Interviewer: The target is putative ankyrin repeat protein L25 from Zancudomyces culisetae: MLTCCPEMCGDSPLLEHAIEKNKLGVVKLLLKDVASLNDNEYNYVFWACENDNLEILKLIFEKGAKIREGSESGVIETCENDNLEILKLLLERNPNLVLEKDYGLEAAIEHENMEMVNLLIKHGADTSEYIESIMELADELDCDDLSESCEYNAGEYKKLKRS

The starting design is a 71-residue minibinder: MSLPEQIKLMEELYKKYENEVSKKDRRAMKRSVKEAKRLYKEYGESAYYRISFYFKVVMHVVERYLESQNQ

Co-folded model of the target and the binder:
């Protein structure tokens, strides 16, 4: 068994490329003897999310992969892929990942995934451009929790419409 | 490729393919161009790796689209 040394860190363009190409087998091979992933310059989490691959995501998290900030986090891609489980996992690790102007909210509405919409709003997503769409979807789905949230936003919606 | 050249090519690719790619991919390209320009304005060359990541996202989208056209 090799002791952990600087040369045993698994950070590499090869690993990032394998994740980008969604090659689970190659990712497993590259991570076999890796003690840690410590380098913030690689976008492992983003590519795992873009590929909707929870297994790769769990593997790299086990090795200490970090979620990058902003549009590099994978949150938006997770919403585009309609993967509530991955979204919950990301937000558990960093509750502040949701951008104020977060295009993930549009995707969640398009998927009619109200639990995802609620989660994004809870974490600070800007609803101003989507209030009417959210309220319509809540009425269609008969979702009491979202309807109450939209009631709080209704006054803000009216102000935006009049301006 | 210099950062200004990367950003210019990203903009050209977005303009060329924005109406051809999926809505998801159009949003990804637009967001990538916006973020690359912001990072360059704010941090200049010190944001090289972050800007190059966004360049890679745009290239990934375009490559995926072009591969789909060869079906």
């Amino acid at each position: 068994m090799l002791t952990c040394c600087p040369e045993m860190c698994g950070d590499s363009p090869l690993l990032e490329h394998a994740i980008e190409k969604n090659k689970l087998g190659v990712v497993k091979l590259l991570l076999k003897d890796v003690a840690s992933l410590n380098d913030n310059e690689y976008n492992y989490v983003f590519w795992a999310c873009e590929n909707d691959n929870l297994e790769i995501l769990k593997l790299i998290f086990e090795k200490g992969a970090k979620i990058r900030e902003g549009s590099e986090s994978g949150v938006i891609e997770t919403c585009e892929n309609d993967n509530l489980e991955i979204l919950k996992l990301l937000l558990e690790r960093n509750p502040n990942l949701v951008l104020e102007k977060d295009y993930g909210l549009e995707a969640a509405i398009e998927h009619e995934n109200m639990e995802m919409v609620n989660l994004l709003i809870k974490h600070g997503a800007d609803t101003s451009e989507y209030i009417e769409s959210i309220m319509e979807l809540a009425d269609e789905l008969d979702c009491d929790d979202l309807s109450e949230s939209c009631e709080y936003n209704a006054g803000e919606y009216k102000k935006l419409k009049r301006s | 490729m210099s950062l200004p050249e990367q950003i210019k090519l990203m903009e050209e690719l977005y303009k060329k393919y924005e109406n051809e790619v999926s809505k998801k991919d159009r949003r990804a390209m637009k967001r990538s161009v916006k973020e690359a320009k912001r990072l360059y304005k704010e941090y200049g060359e010190s944001a090289y790796y972050r800007i190059s990541f966004y360049f890679k996202v745009v290239m990934h989208v375009v490559e995926r689209y072009l591969e789909s056209q060869n079906q």

What does the site look like?

Designer: It is largely helical and rich in glutamate. The binder's second helix offers lysines and arginines to target Glu77, Glu80 and Glu110, while its third lays Phe53 and Val57 against target Phe46 and Trp47. All structures and outcomes here are computed predictions, untested by experiment.

Interviewer: Each design is compared with the best so far, the reference. What does K56R+H60R do?

Designer: Predicted affinity rises, making this the reference. In helix 3, Arg56 keeps the lysine's salt bridges to target Glu16 and Glu20. Both positions still lie against target Trp47, although Arg60 approaches the target's similarly charged Lys21. The contacts don't clearly explain the gain.

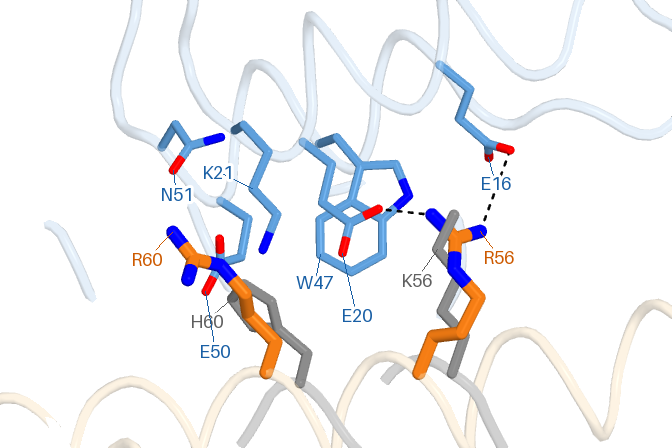
K56R+H60R, with old side chains gray, new ones orange and target residues blue, including Glu16, Glu20, Lys21 and Trp47. These views use one predicted model apiece and draw its polar contacts as dashes; the description keeps to bonds found in a majority of the models.

Interviewer: And R64E?

Designer: It ranks far lower. Arg64, in helix 3, forms a salt bridge with target Glu50. Glutamate probably turns that attraction into repulsion, and the binder can no longer be placed reliably.

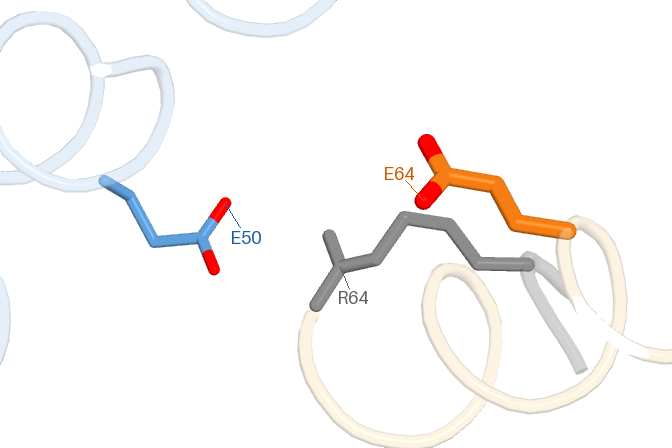
R64E beside target Glu50.

Interviewer: What about R50E?

Designer: Predicted affinity is lower. This helix 3 arginine pairs with target Glu72, whereas glutamate hardly reaches it, as expected of like charges.

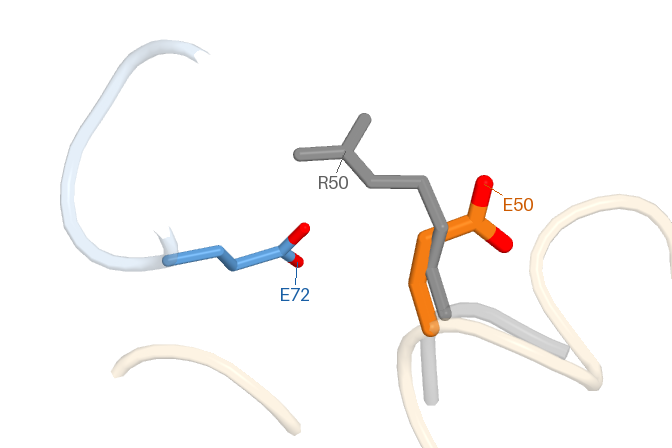
R50E beside target Glu72.

Interviewer: How does Y54R fare?

Designer: It is predicted to stabilize the complex and is kept. In helix 3, tyrosine rests against target Glu72; arginine instead hydrogen-bonds to target Ser71, including its backbone. A long, positive donor plausibly suits this acidic loop. Binder Arg31 also gains a salt bridge to target Glu80.

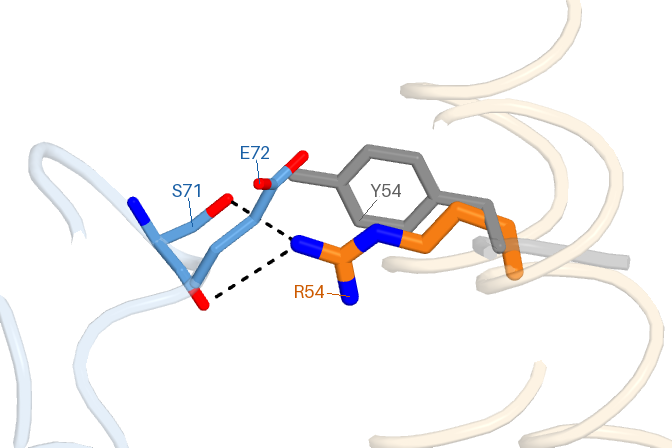
Y54R with target Ser71 and Glu72.

Interviewer: What happens with A28R+E45D?

Designer: The design ranks higher and becomes the reference. Ala28 in helix 2 has no lasting contact, but arginine forms salt bridges to target Glu50 and Glu80 and hydrogen bonds to target Asn81 and the Glu77 backbone. Position 45 in helix 3 stays off the interface. The new network is a plausible cause, though neither change is tried alone.

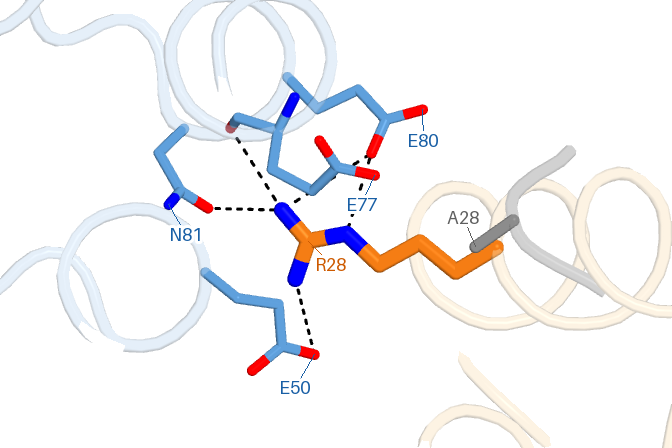
A28R among target Glu50, Glu77, Glu80 and Asn81.

Interviewer: And R28S+R50M+F53N?

Designer: This is a much poorer predicted binder, with no dependable placement. It gives up the Arg28 network, the Arg50 salt bridge and the Phe53 ring lying against target Asn43, Phe46, Trp47 and Glu72. Any of these losses could matter.

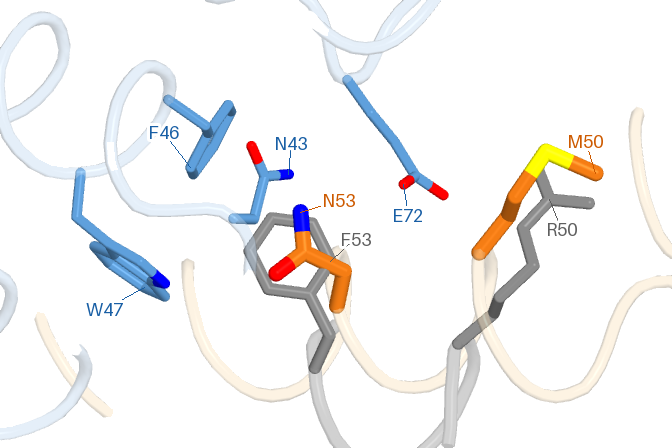
R50M and F53N with target Asn43, Phe46, Trp47 and Glu72.

Interviewer: What about K23Y+R27Y+R56M?

Designer: Predicted affinity falls sharply. In the reference, Lys23 and Arg27 of helix 2 pair with target Glu110, and Arg56 with target Glu16 and Glu20. Neutral replacements cannot form those salt bridges, and the binding geometry becomes uncertain.

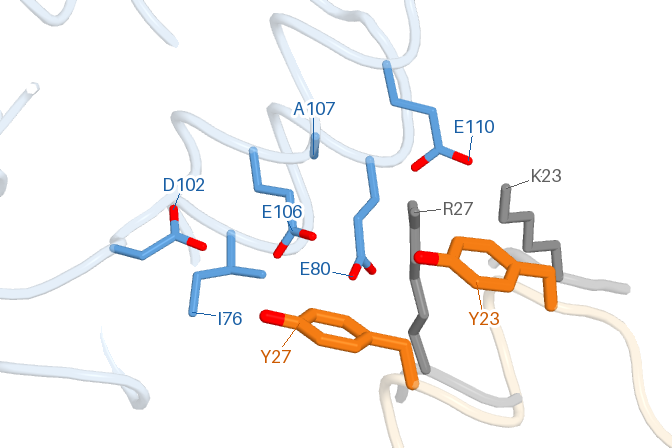
K23Y and R27Y with target residues including Glu80, Glu106 and Glu110.

Interviewer: How does R31L+R50Y compare?

Designer: It ranks far below the reference. Arg31 in helix 2 leans on target Ile76 and pairs with target Glu77 and Glu80, while Arg50 pairs with target Glu72. Removing their charges may be why no convincing arrangement emerges.

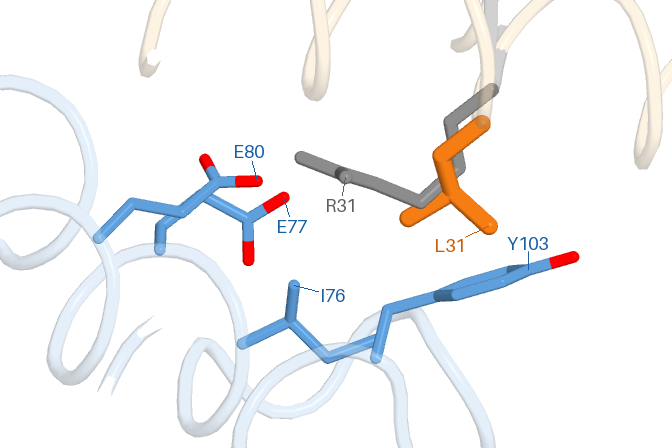
R31L with target Ile76, Glu77, Glu80 and Tyr103.

Interviewer: And M29L?

Designer: It is predicted to destabilize the complex greatly. Neither side chain at this helix 2 position steadily touches the target, though neighbouring Arg28 loses its hydrogen bond to the backbone of target Glu77. Altered packing within the binder is possible, but the contacts don't explain so large a drop.

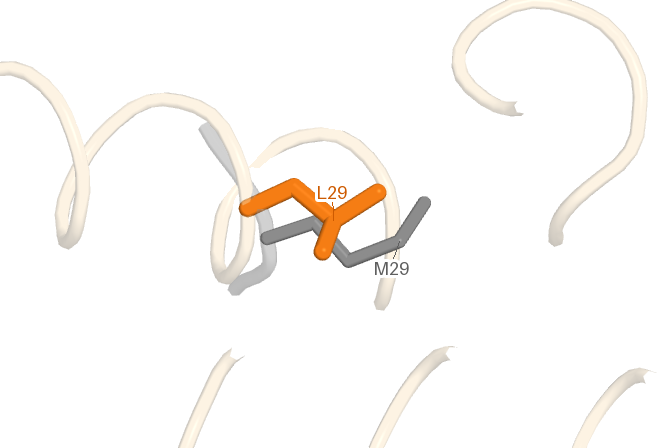
M29L, with no target residue near enough to draw.

Interviewer: What does R27N+R60K do?

Designer: Predicted affinity is much lower. Position 27 trades its salt bridge with target Glu110 for a hydrogen bond to target Glu80. Lys60, like arginine, contacts target Trp47 and the Glu20 backbone. The binder shifts: its Arg31 reaches target Glu106 and Glu110, but its Lys23 lets go of Glu110 and its Arg28 leaves target Glu77. The new contacts apparently don't compensate.

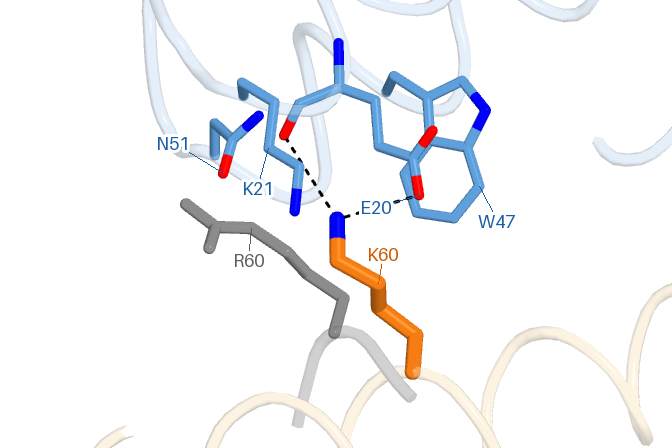
R60K with target Glu20, Lys21, Trp47 and Asn51.

Interviewer: What about E35N+F53L?

Designer: That design ranks much lower. Leu53 keeps the phenylalanine's partners, and position 35 in helix 2 only grazes the target either way. The binder moves, however, bringing its Lys34 and Arg38 to target Glu106 while its Lys23 and Lys24 lose their contacts. Leucine may seat less well than a flat ring, but its effect isn't isolated.

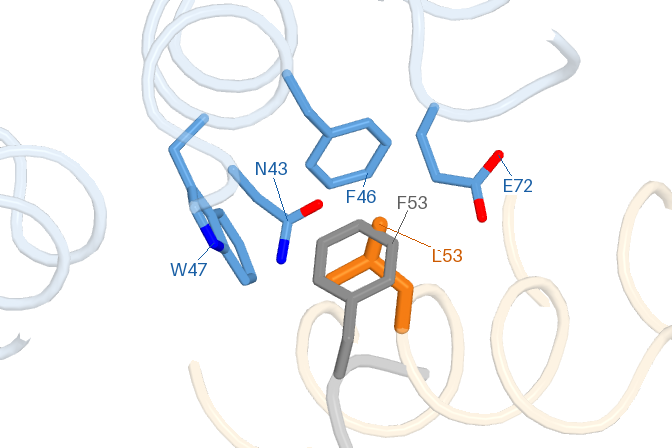
F53L with target Asn43, Phe46, Trp47 and Glu72.

Interviewer: And E35A+E63N?

Designer: Predicted affinity falls steeply, and the placement is unreliable. Binder Glu35 only brushes target Ser71, but Glu63 in helix 3 forms a salt bridge with target Lys21. Losing that pairing may contribute.

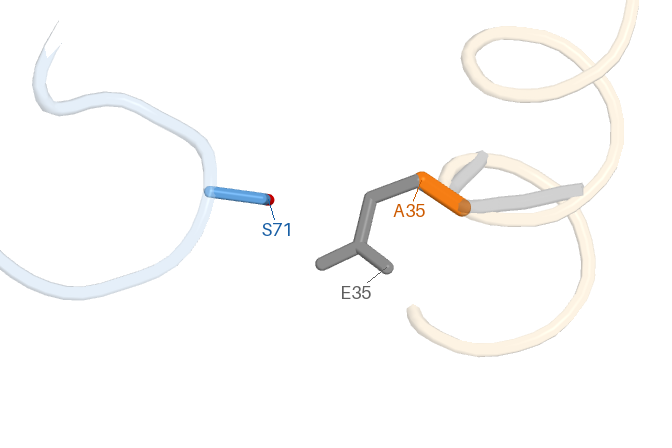
E35A, overlaid on the reference pose, near target Ser71.

Interviewer: How does Y14K+Y49K+F55L fare?

Designer: It is a better predicted binder, and all three changes carry forward. Position 14 in helix 1 and positions 49 and 55 in helix 3 have no persistent target contact before or after, and Arg56 loses its packing against target Trp47. Extra positive charge might suit the acidic target, but the contacts offer no explanation.

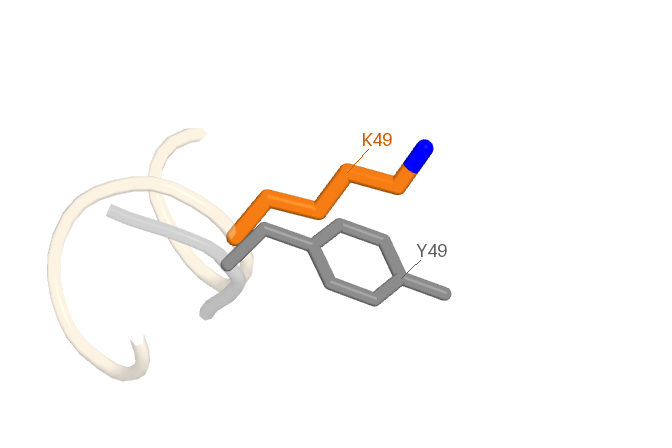
Y49K, with no target residue near enough to draw.

Interviewer: What happens with R31K+R64T?

Designer: The pair is predicted to destabilize the complex severely, leaving no trustworthy pose. Threonine cannot reproduce the salt bridge from Arg64 to target Glu50. Lys31 stays positive but lacks the broad guanidinium group that engages target Glu77 and Glu80. Either could be responsible.

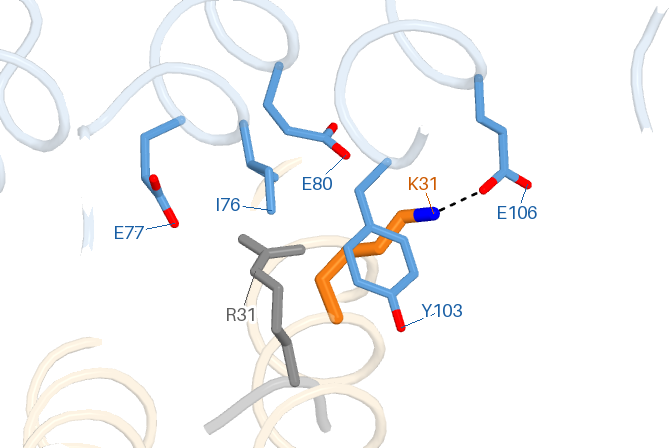
R31K with target residues including Ile76, Glu77 and Glu80.

Interviewer: And E20K+R50Q?

Designer: It ranks lower. Binder position 20, in helix 1, stays off the interface. Gln50 removes a positive charge near target Arg68 but loses the salt bridge to target Glu72. As with R50E, that loss seems costly, even though Arg56 regains contact with target Trp47.

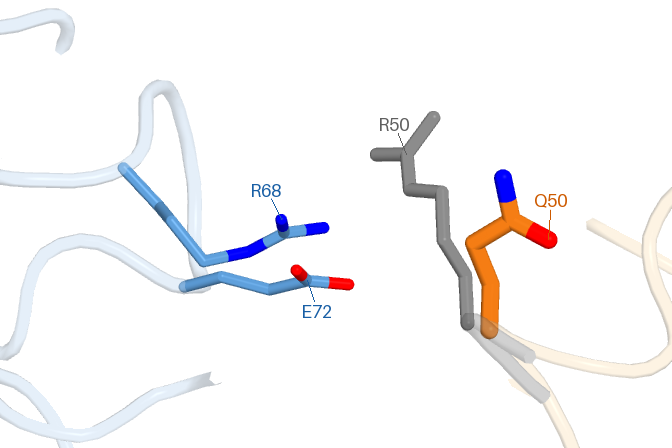
R50Q with target Arg68 and Glu72.

Interviewer: What about R28L+R50L?

Designer: Predicted affinity is far lower. Leu28 still touches target Glu50 but cannot make arginine's polar bonds, and Leu50 merely skims target Arg68 and Glu72. Binder Arg27 gains a salt bridge to target Glu80, while Arg56 loses one to target Glu20. Hydrophobic bulk seems a poor substitute for charge here.

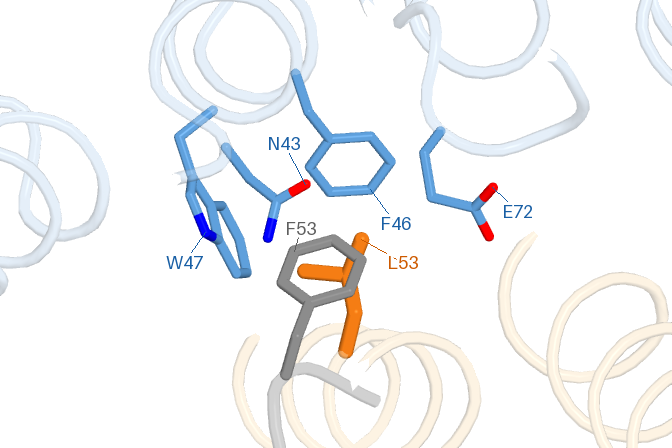
F53L with target Asn43, Phe46, Trp47 and Glu72.

Interviewer: How does K24N+R31I+F53L compare?

Designer: It is a far poorer predicted binder. In helix 2, Asn24 loses lysine's hydrogen bond to target Asn81, and Ile31 keeps contact with target Ile76 but forfeits the salt bridges. Leu53 retains its partners. Binder Arg28 loses its hydrogen bonds to the target backbone, and a new pairing of Arg54 with target Glu77 apparently cannot offset the losses.

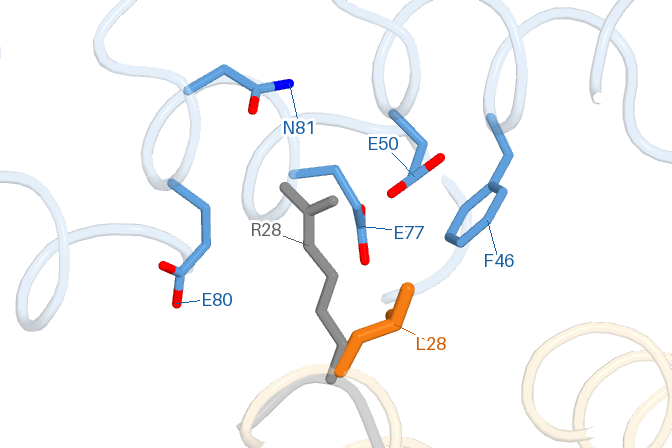
R28L with target Phe46, Glu50, Glu77, Glu80 and Asn81.

Interviewer: And K23R+V57A?

Designer: Predicted affinity falls a long way. Arg23 keeps the charge yet loses lysine's salt bridge to target Glu110. Ala57 scarcely reaches target Phe46 and Trp47, where valine makes close contact. Both may reflect a poorer fit.

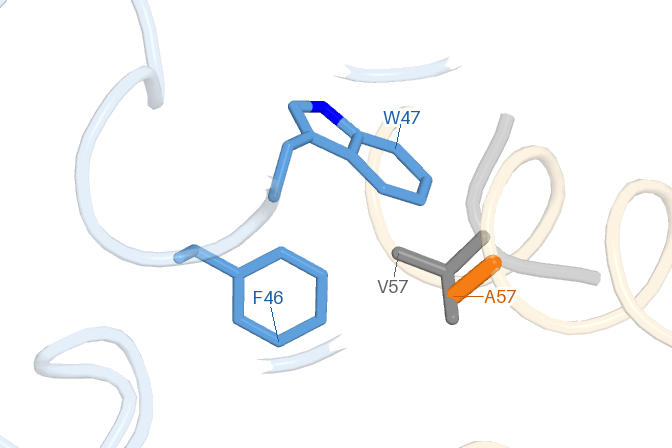
V57A with target Phe46 and Trp47.

Interviewer: Which design comes out best overall?

Designer: The one carrying Y14K+A28R+E45D+Y49K+Y54R+F55L+K56R+H60R. It ranks far higher than the start and has a confidently predicted interface: MSLPEQIKLMEELKKKYENEVSKKDRRRMKRSVKEAKRLYKEYGDSAYKRISFRLRVVMRVVERYLESQNQ

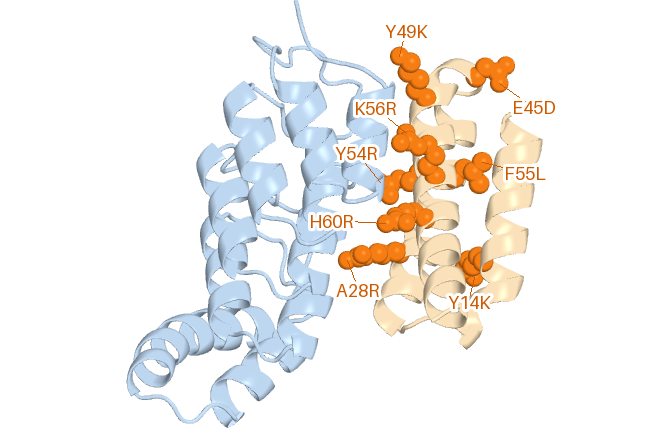
The final complex, with the target pale blue, the binder pale orange and changed side chains as orange spheres.

Interviewer: So what does this target want from a binder?

Designer: The predictions favor a small hydrophobic patch surrounded by long, positive side chains. Binder Phe53 and Val57 cover target Phe46 and Trp47, with Arg60 alongside. In helix 2, Lys24, Arg28 and Arg31 engage the target surface around Glu77 and Glu80, while Lys23 and Arg27 reach target Glu110. In helix 3, arginines at 50, 56 and 64 pair with target glutamates, Arg54 hydrogen-bonds to target Ser71, and Glu63 complements target Lys21.

They disfavor reversing the charge at binder positions 50 and 64. Combined changes also argue, less directly, against neutralizing salt bridges or shrinking positions 53 and 57. Even a conservative swap without direct target contact can be costly, so they favor keeping the binder's Met29 too.